# Antibody Fv replacements against a Bradyrhizobium Myb-like protein

The target is a Myb-like domain-containing protein from Bradyrhizobium: MSANRFKSWTETEERLLVALHESGMDHRLIAIQMRRTEAGIDNRLAVITKRAKRAESVSPASLDSPSPAVRG

The starting Fv, numbered sequentially along each chain (H: heavy, L: light; target residues take no prefix): VH: QVQLQQSGAELARPGASVKLSCKASGYTSPYHTMNWVKQRTGQGLEWIGEILSNVGFAYYNEKFKGKATLTADKSSSTAYMQLSSLTSEDSAVYFCTRTLIVDLDERITIEYWGQGTLVTVSA VL: QAVVTQESALTTSPGETVTLTCRSSTGAITEDTDRNWVQEKPDHLFTGLIGGTSNRFPGVPARFSGSLIGDKAALTITGAQTEDEAIYFCALWYDLQWVFGGGTKLTVL

Backbone model:
Amino acid sequence: MSANRFKSWTETEERLLVALHESGMDHRLIAIQMRRTEAGIDNRLAVITKRAKRAESVSPASLDSPSPAVRG
Amino acid sequence: QVQLQQSGAELARPGASVKLSCKASGYTSPYHTMNWVKQRTGQGLEWIGEILSNVGFAYYNEKFKGKATLTADKSSSTAYMQLSSLTSEDSAVYFCTRTLIVDLDERITIEYWGQGTLVTVSA
Amino acid sequence: QAVVTQESALTTSPGETVTLTCRSSTGAITEDTDRNWVQEKPDHLFTGLIGGTSNRFPGVPARFSGSLIGDKAALTITGAQTEDEAIYFCALWYDLQWVFGGGTKLTVL
Repeated sequence: MSANRFKSWTETEERLLVALHESGMDHRLIAIQMRRTEAGIDNRLAVITKRAKRAESVSPASLDSPSPAVRG
Repeated sequence: QVQLQQSGAELARPGASVKLSCKASGYTSPYHTMNWVKQRTGQGLEWIGEILSNVGFAYYNEKFKGKATLTADKSSSTAYMQLSSLTSEDSAVYFCTRTLIVDLDERITIEYWGQGTLVTVSA
Repeated sequence: QAVVTQESALTTSPGETVTLTCRSSTGAITEDTDRNWVQEKPDHLFTGLIGGTSNRFPGVPARFSGSLIGDKAALTITGAQTEDEAIYFCALWYDLQWVFGGGTKLTVL
């Protein structure tokens, strides 16, 4: 039960993750540096990407879709 | 072979700022990380922070937030550290050093060190 | 905040075997812990000795070895030489930071 706790991500860790990814570092190497699993790196990047897409789709410049709240 | 060459000694007055440099040679990896470390005379080492030179991202030991600012010039393979609002507590030797990843062992290592830059803050 | 503890000083003699240790306040140092040994000689000459599990960096004499002893990291110098008189730092990678021990001053007499 308590042995399966997942380590949460801080904002600073997410910014470092994005910076390492943008620097061109292999995700395996990112995982080593951050002492996370490679799957954890991939999953967190996907979460960050979804968060960015959601923010973009709410933008007034988005022409193809209404805001996510409207499409609900 | 990787070499880290640091700028010369600095003499400063309290309240001033200094900017130290560390030029890397012999290593052209796109993962241009640089760490900065403080050593006061006769004392241990304190990690200040790390910069990812190719994207300009830096993160810091909480103790040094607001004191140290890390920047880099990717084109010259040079990292910089600015120390602001200097006090006598900032008198120390400052080193640059590089974090390396040993993929086969899945390890993070520290191997190469600059020669150090002495900063003296005179009262 | 992690605290890394080392012996403040040790004395040995040429030809003797000496072991320096490194303990972390955050728990046992294990095979999963990133641990490094760094040598400081006079005029602030810092040289990495051992990184990864126990790998000597290129050019480091074979008399230097790294190991785990119980819950501590250890640096052993087998057959110490007078030029080994130096300060030795343990460095651990925790929480996206390098954490250094206080250093062990090794005297070779």

All structures and effects on binding described here come from a prediction model, not from experiments.

Round 1. H:S53P and H:R107N go into the starting design, which serves as the template until a variant beats it. The modelled interface deteriorates. Position H:53, in CDR-H2, makes no steady contact either way. In CDR-H3, asparagine removes a positive charge beside R35 but only grazes that residue. Meanwhile H:N54 loses its hydrogen bond to the S23 backbone, perhaps because the neighbouring proline constrains the loop.

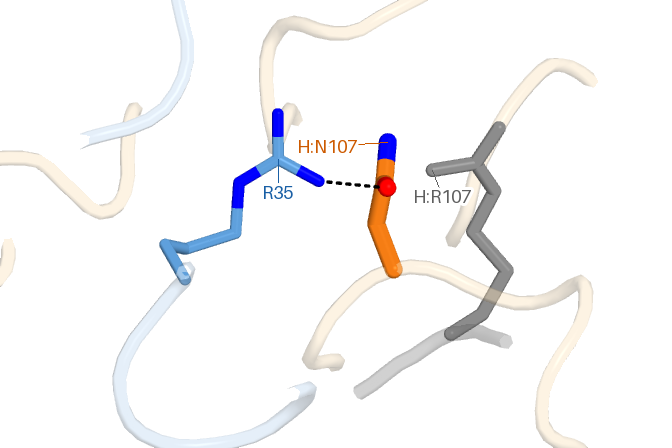
H:R107N beside R35, with the old side chain gray, the new one orange and target residues blue. Dashes in these pictures mark polar contacts in a single prediction; the text follows the consensus of the predictions, so the two can differ.

Round 2. With H:V55E, H:F57T, H:R107T and L:L96E, the Fv is predicted to bind far worse, and the model cannot place it reliably. In the template, H:V55 rests against E22 and S23, H:F57 covers R15, L16 and A19, and L:L96 meets L16 and M34. Making these hydrophobic side chains polar or acidic probably spoils the cover over the helix around L16.

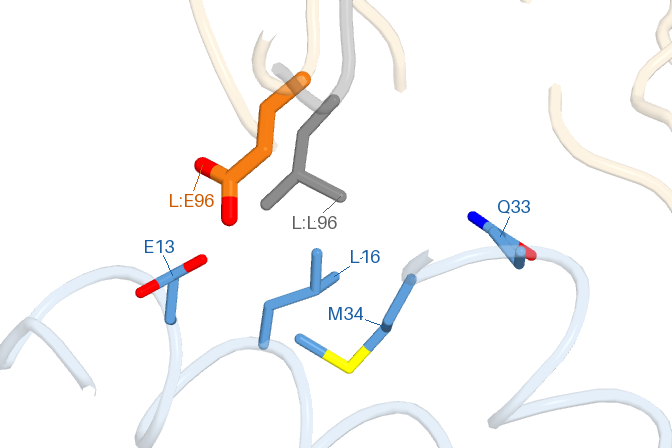
L:L96E with E13, L16, Q33 and M34.

Round 3. The pair H:R107N and H:T109P scores below the template. Neither new CDR-H3 residue holds a steady contact. The Fv shifts, bringing H:F57 onto T12 but again breaking the bond from H:N54 to S23. Removing the like charge near R35 is not enough in this combination.

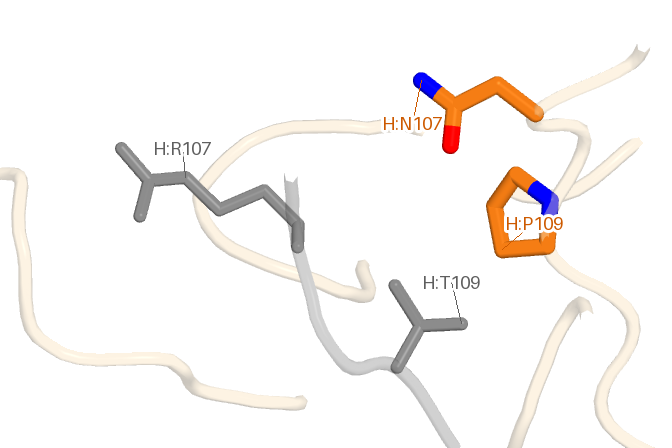
H:R107N and H:T109P, with no target residue close enough to draw.

Round 4. H:Y31R, H:L52K, H:V55N and H:I108P have a strongly negative predicted effect, leaving no dependable binding geometry. H:Y31 normally lies over G24, M25 and L29, H:L52 over A19 and L20, and H:I108 against I32 and Q33. Long cationic side chains are likely a poor match for the largely nonpolar first two sites, though the other replacements may contribute.

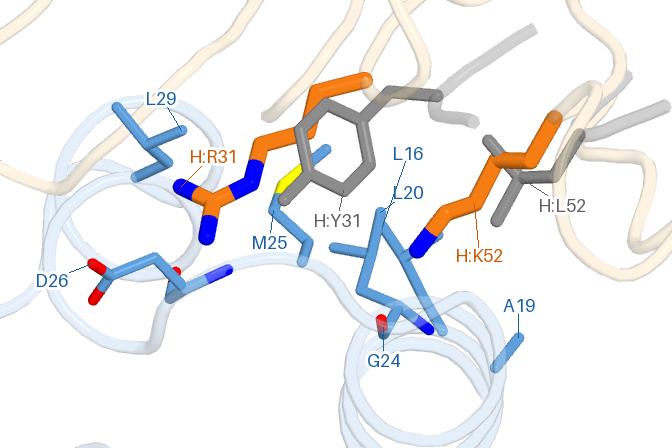
H:Y31R and H:L52K with L16, A19, L20, M25 and L29.

Round 5. Two phenylalanines, H:Y59F and H:E106F, make the modelled interface deteriorate sharply, and its arrangement becomes uncertain. H:Y59, which touches L16, loses only a hydroxyl. H:E106 has a salt bridge to R28, a contact with I32 and a backbone hydrogen bond to R35. Losing its carboxylate is the likelier cause, but the pair is not separated.

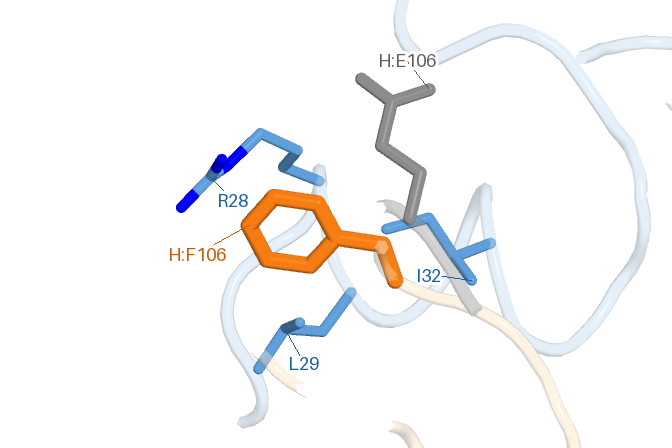
H:E106F with R28, L29 and I32.

Round 6. The variant carrying H:Y31H and H:I108S is predicted to bind worse. Histidine keeps M25 but no longer reaches G24 or L29, while serine gives up the isoleucine's contacts with I32 and Q33. Both are smaller and more polar, so less hydrophobic surface is presumably buried.

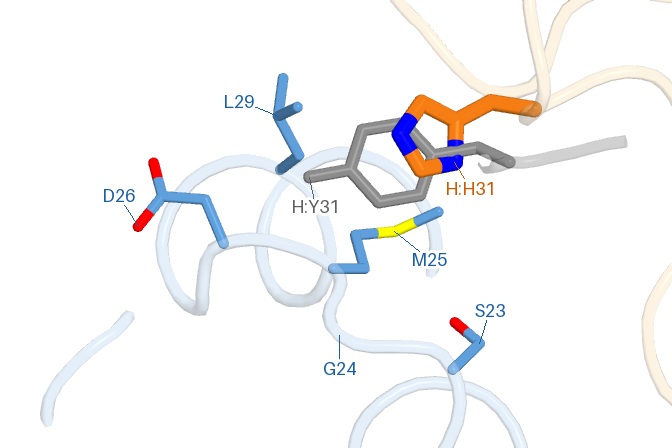
H:Y31H with G24, M25 and L29.

Round 7. For H:N54K with H:D103N, the predicted effect is negative. Lysine preserves the hydrogen bond to the S23 backbone. The neutral asparagine, however, loses the aspartate's salt bridge to R28 and only brushes L29, which suggests that the acid matters in this pose.

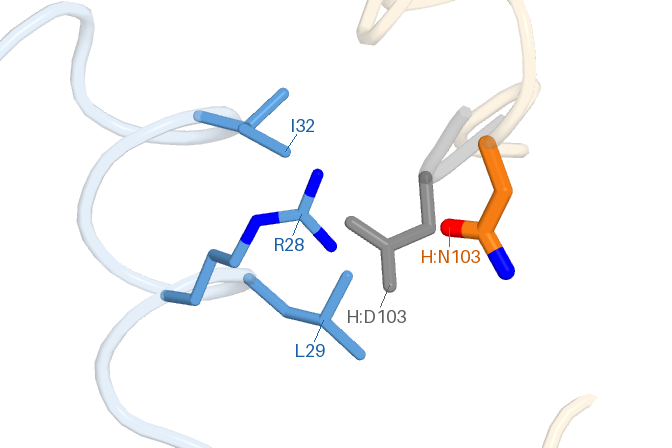
H:D103N with R28, L29 and I32.

Round 8. H:F57E, H:E106Y, L:D34Q and L:L96I together score far below the template, and no trustworthy complex emerges. The set removes the acid facing R28 from H:106 and the acid paired with R35 from L:34. It also puts a charge where the phenyl ring covered L16 and A19. Any of these could be costly.

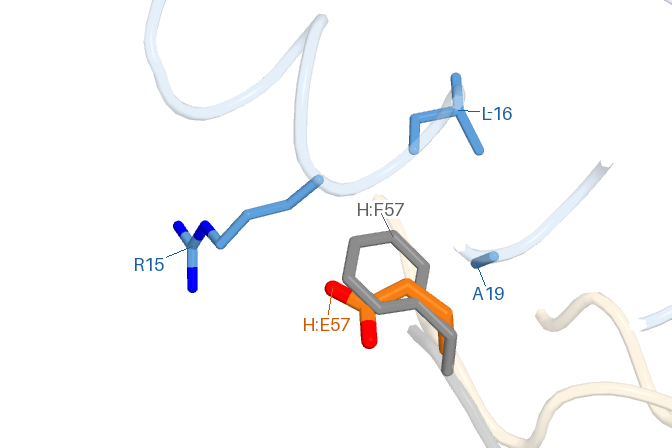
H:F57E with R15, L16 and A19.

Round 9. After H:F57I, H:E106T, H:R107G and L:W98Q, the modelled interface deteriorates. Isoleucine retains only L16 from the ring's footprint, threonine loses the glutamate's contacts, glycine just skims I32, and L:98 stays clear of the target. The Fv resettles with H:E50 pairing with R35 instead of bonding to Q33, apparently without making up the losses.

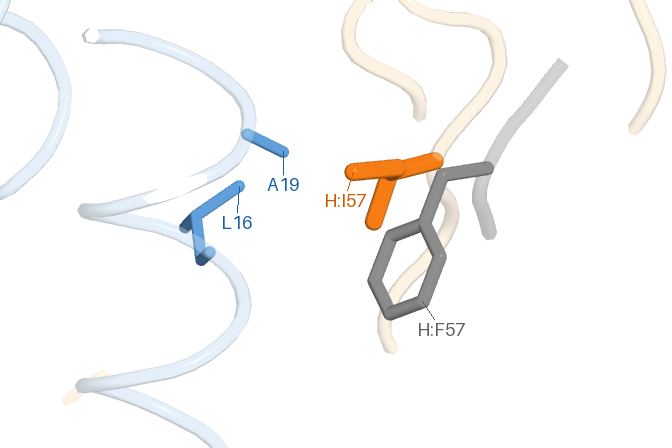
H:F57I with L16 and A19.

Round 10. H:V55L plus H:E106G is predicted to bind much worse, with no well-defined placement. Leucine adds bulk beside E22 and S23, while glycine removes the salt bridge to R28 and may loosen CDR-H3. Every variant so far that replaces H:E106 has lost ground, though always with other changes present.

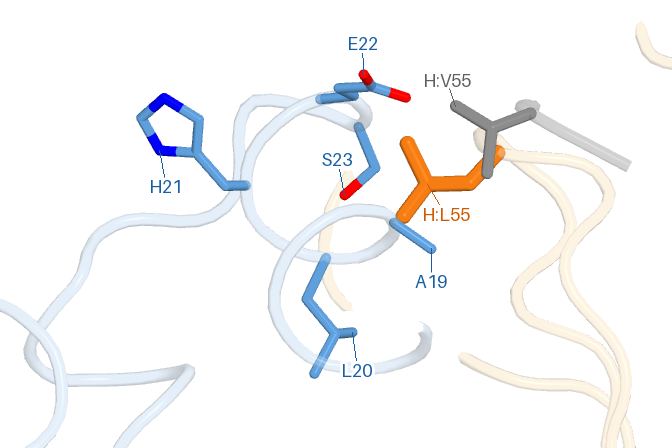
H:V55L with A19, L20, E22 and S23.

Round 11. Combining H:F57Y with H:D103N gives a design that scores below the template. Tyrosine keeps the ring's contacts with R15, L16 and A19, whereas H:N103 disengages from R28 and L29. As in round 7, the missing salt bridge is the natural suspect.

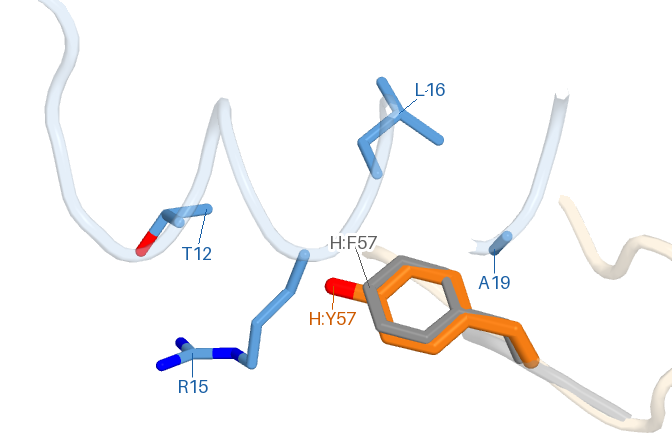
H:F57Y with T12, R15, L16 and A19.

Round 12. The predicted effect of H:N54D, H:F57W, H:D103Q and L:L96G is severely negative, and the docking becomes unreliable. Glycine removes the side chain that met L16 and M34, and glutamine cannot form a salt bridge with R28. The larger indole against the helix and the new charge near S23 cannot be judged separately.

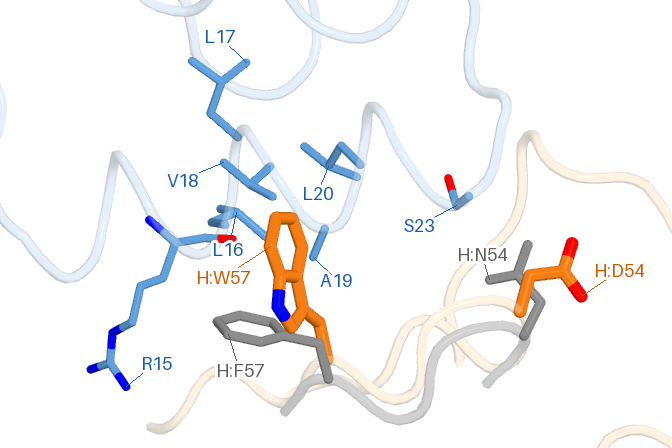
H:F57W and H:N54D with R15, L16, A19, L20 and S23.

Round 13. With H:P30T, H:N54F, H:V102I and L:R35A, the Fv is predicted to bind worse. H:F54 trades the S23 hydrogen bond for nonpolar contact with L20 and M25, while H:I101 loses M25 and H:E50 lets go of Q33. H:I102 merely brushes L29, and the other two positions make no steady contact. The ring seems to redistribute packing more than add to it.

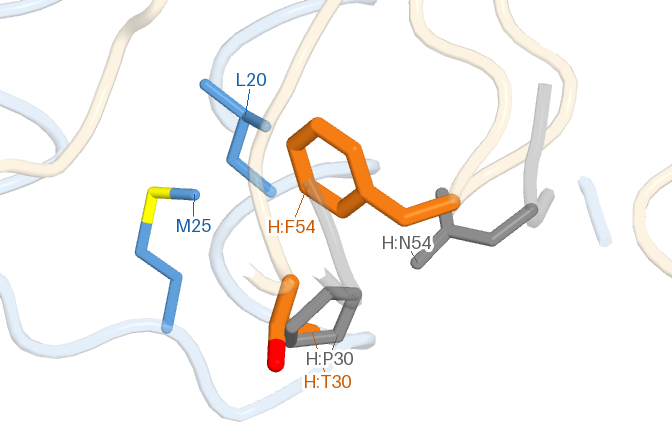
H:N54F and H:P30T with L20 and M25.

Round 14. H:F57L and H:I101T cause a large deterioration in the modelled interface, which no longer has a credible geometry. H:I101 sits among M25, L29 and I32, where threonine would offer less carbon and an awkward hydroxyl. Leucine also lacks the broad face of H:F57, so both hydrophobic patches may suffer.

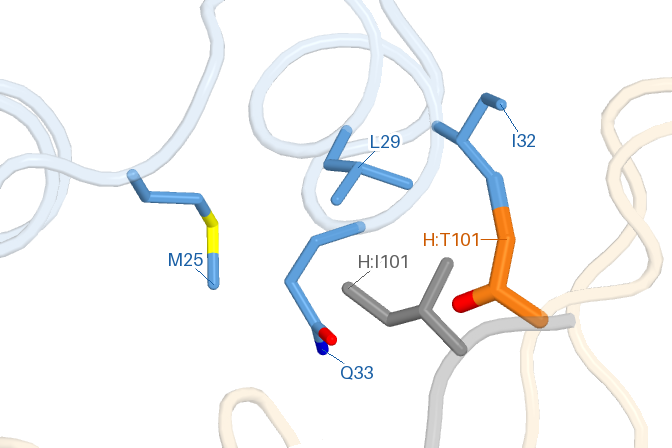
H:I101T with M25, L29, I32 and Q33.

Round 15. The replacements are H:R107N, H:I110F, L:R35A and L:D95T, and the modelled interface improves. All four enter the template. In a shifted pose, H:N107 hydrogen-bonds to the I32 backbone and nestles against I32 and R35. L:T95, in CDR-L3, bonds to N4 and lies against E13, where the aspartate had no steady contact. H:F110 and L:A35 do not engage the target. H:L52 gains Q33 and H:V55 gains L20, while the bonds from H:E50 to Q33 and H:N54 to S23 go. H:R107N was in losing variants in rounds 1 and 3, as was L:R35A in round 13, so the gain may depend on the combination.

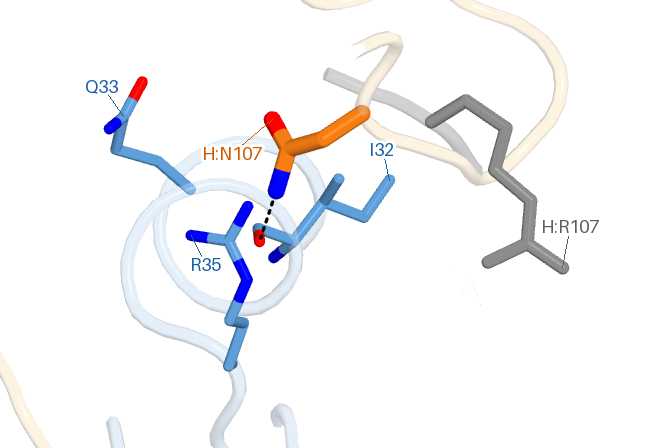
H:R107N with I32, Q33 and R35.

Round 16. H:P30T, H:N107G, L:T95D and L:W98Y score below the new template. Glycine loses the asparagine's hydrogen bond to I32. L:D95 finds a salt bridge with K7, but also sits near the like-charged E13. L:Y98 hydrogen-bonds to R35 where the tryptophan lay against it, and H:T109 loses its own bond to that arginine. The result fits a preference for neutral polar residues at H:107 and L:95, without isolating either.

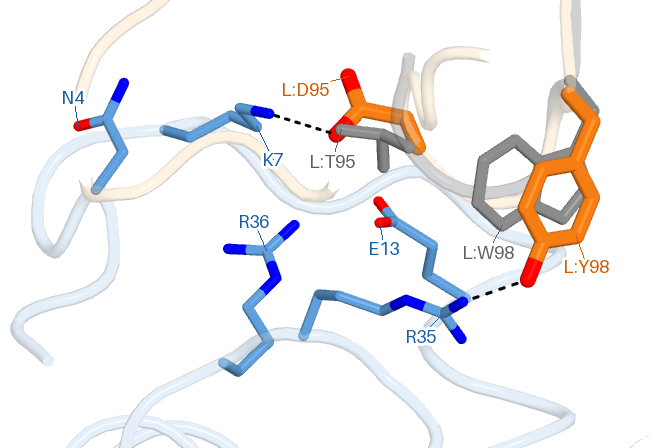
L:T95D and L:W98Y with N4, K7, E13, R35 and R36.

Round 17. For H:S53P with H:E106K, the predicted effect is positive, and both are carried forward. H:P53 makes no steady contact, and lysine, like the glutamate before it, only grazes I32, so the contacts do not explain the gain. Context may explain why they are tolerated: H:E106 no longer pairs with R28 in this template, and the H:N54 bond lost in round 1 is already gone.

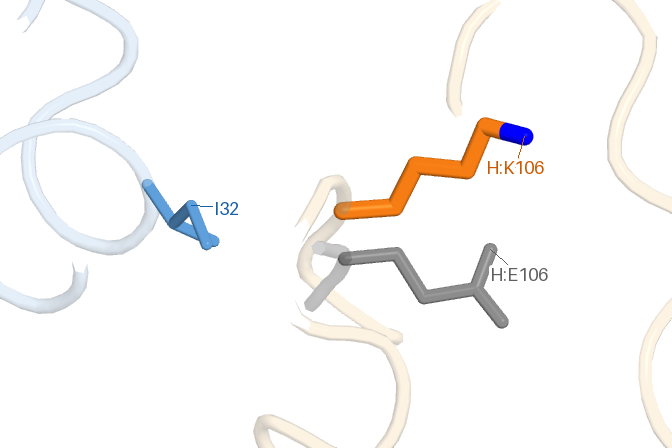
H:E106K beside I32.

Round 18. H:I108T with H:T109P is predicted to bind far worse than the template. Position H:108 has no steady contact before or after, but proline eliminates the hydrogen bond from H:T109 to R35. The Fv shifts, H:N107 loses its bond to I32, and H:I101 leaves Q33. A new salt bridge from L:D32 to R35 does not compensate, plausibly because CDR-H3 has been distorted.

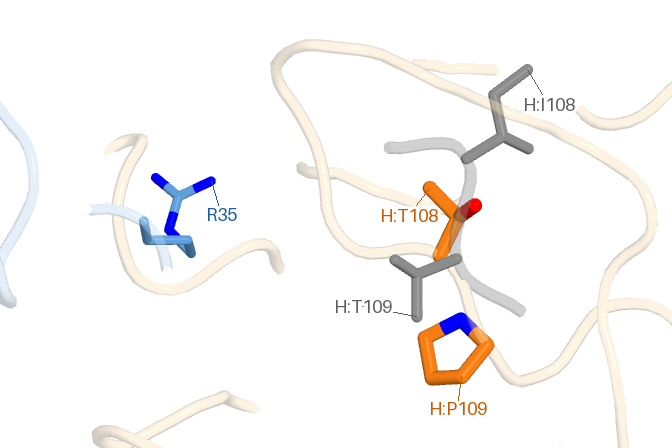
H:T109P and H:I108T beside R35.

The best design is that of round 17, carrying H:S53P, H:E106K, H:R107N, H:I110F, L:R35A and L:D95T. It scores far above the start, although the model is only moderately confident of its interface: VH: QVQLQQSGAELARPGASVKLSCKASGYTSPYHTMNWVKQRTGQGLEWIGEILPNVGFAYYNEKFKGKATLTADKSSSTAYMQLSSLTSEDSAVYFCTRTLIVDLDKNITFEYWGQGTLVTVSA VL: QAVVTQESALTTSPGETVTLTCRSSTGAITEDTDANWVQEKPDHLFTGLIGGTSNRFPGVPARFSGSLIGDKAALTITGAQTEDEAIYFCALWYTLQWVFGGGTKLTVL

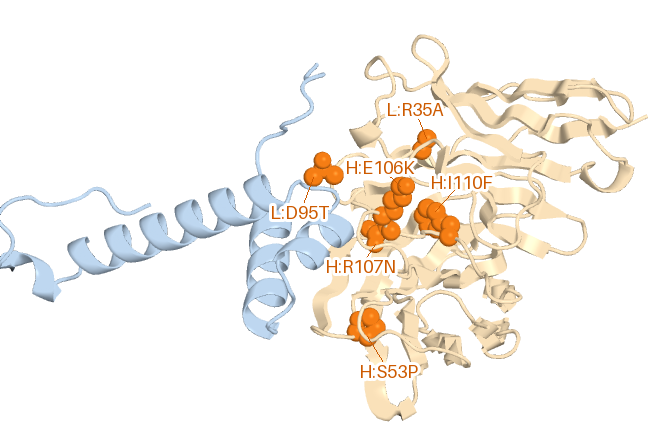
The final complex, target pale blue and binder pale orange, with side chains that differ from the start as orange spheres.

The predictions favor hydrophobic cover over the target's helices. In the final model, H:F57 spans T12, R15 and L16, H:L52 meets L16 and Q33, H:V55 covers A19 and L20, and L:L96 lies against T12 and E13. H:Y31 takes M25 and L29, and H:I101 takes I32 and Q33. Aromatic side chains at H:31 and H:57 and aliphatic ones at the rest appear best kept.

The target's arginines call for acidic partners, though which acid serves depends on the pose. R28 ends up paired with H:D105 and flanked by H:L104. R35 pairs with L:D34, lies against L:W93 and L:W98, and hydrogen-bonds to H:T109. Neutral polar residues fit at H:107, where asparagine bonds to the I32 and Q33 backbone, and at L:95, where threonine meets E13.

The predictions argue against charging or shrinking the hydrophobic contacts, removing an acid while it holds a salt bridge, and placing proline at H:108 or H:109. Since every round changes several residues, these preferences remain inferences from combinations.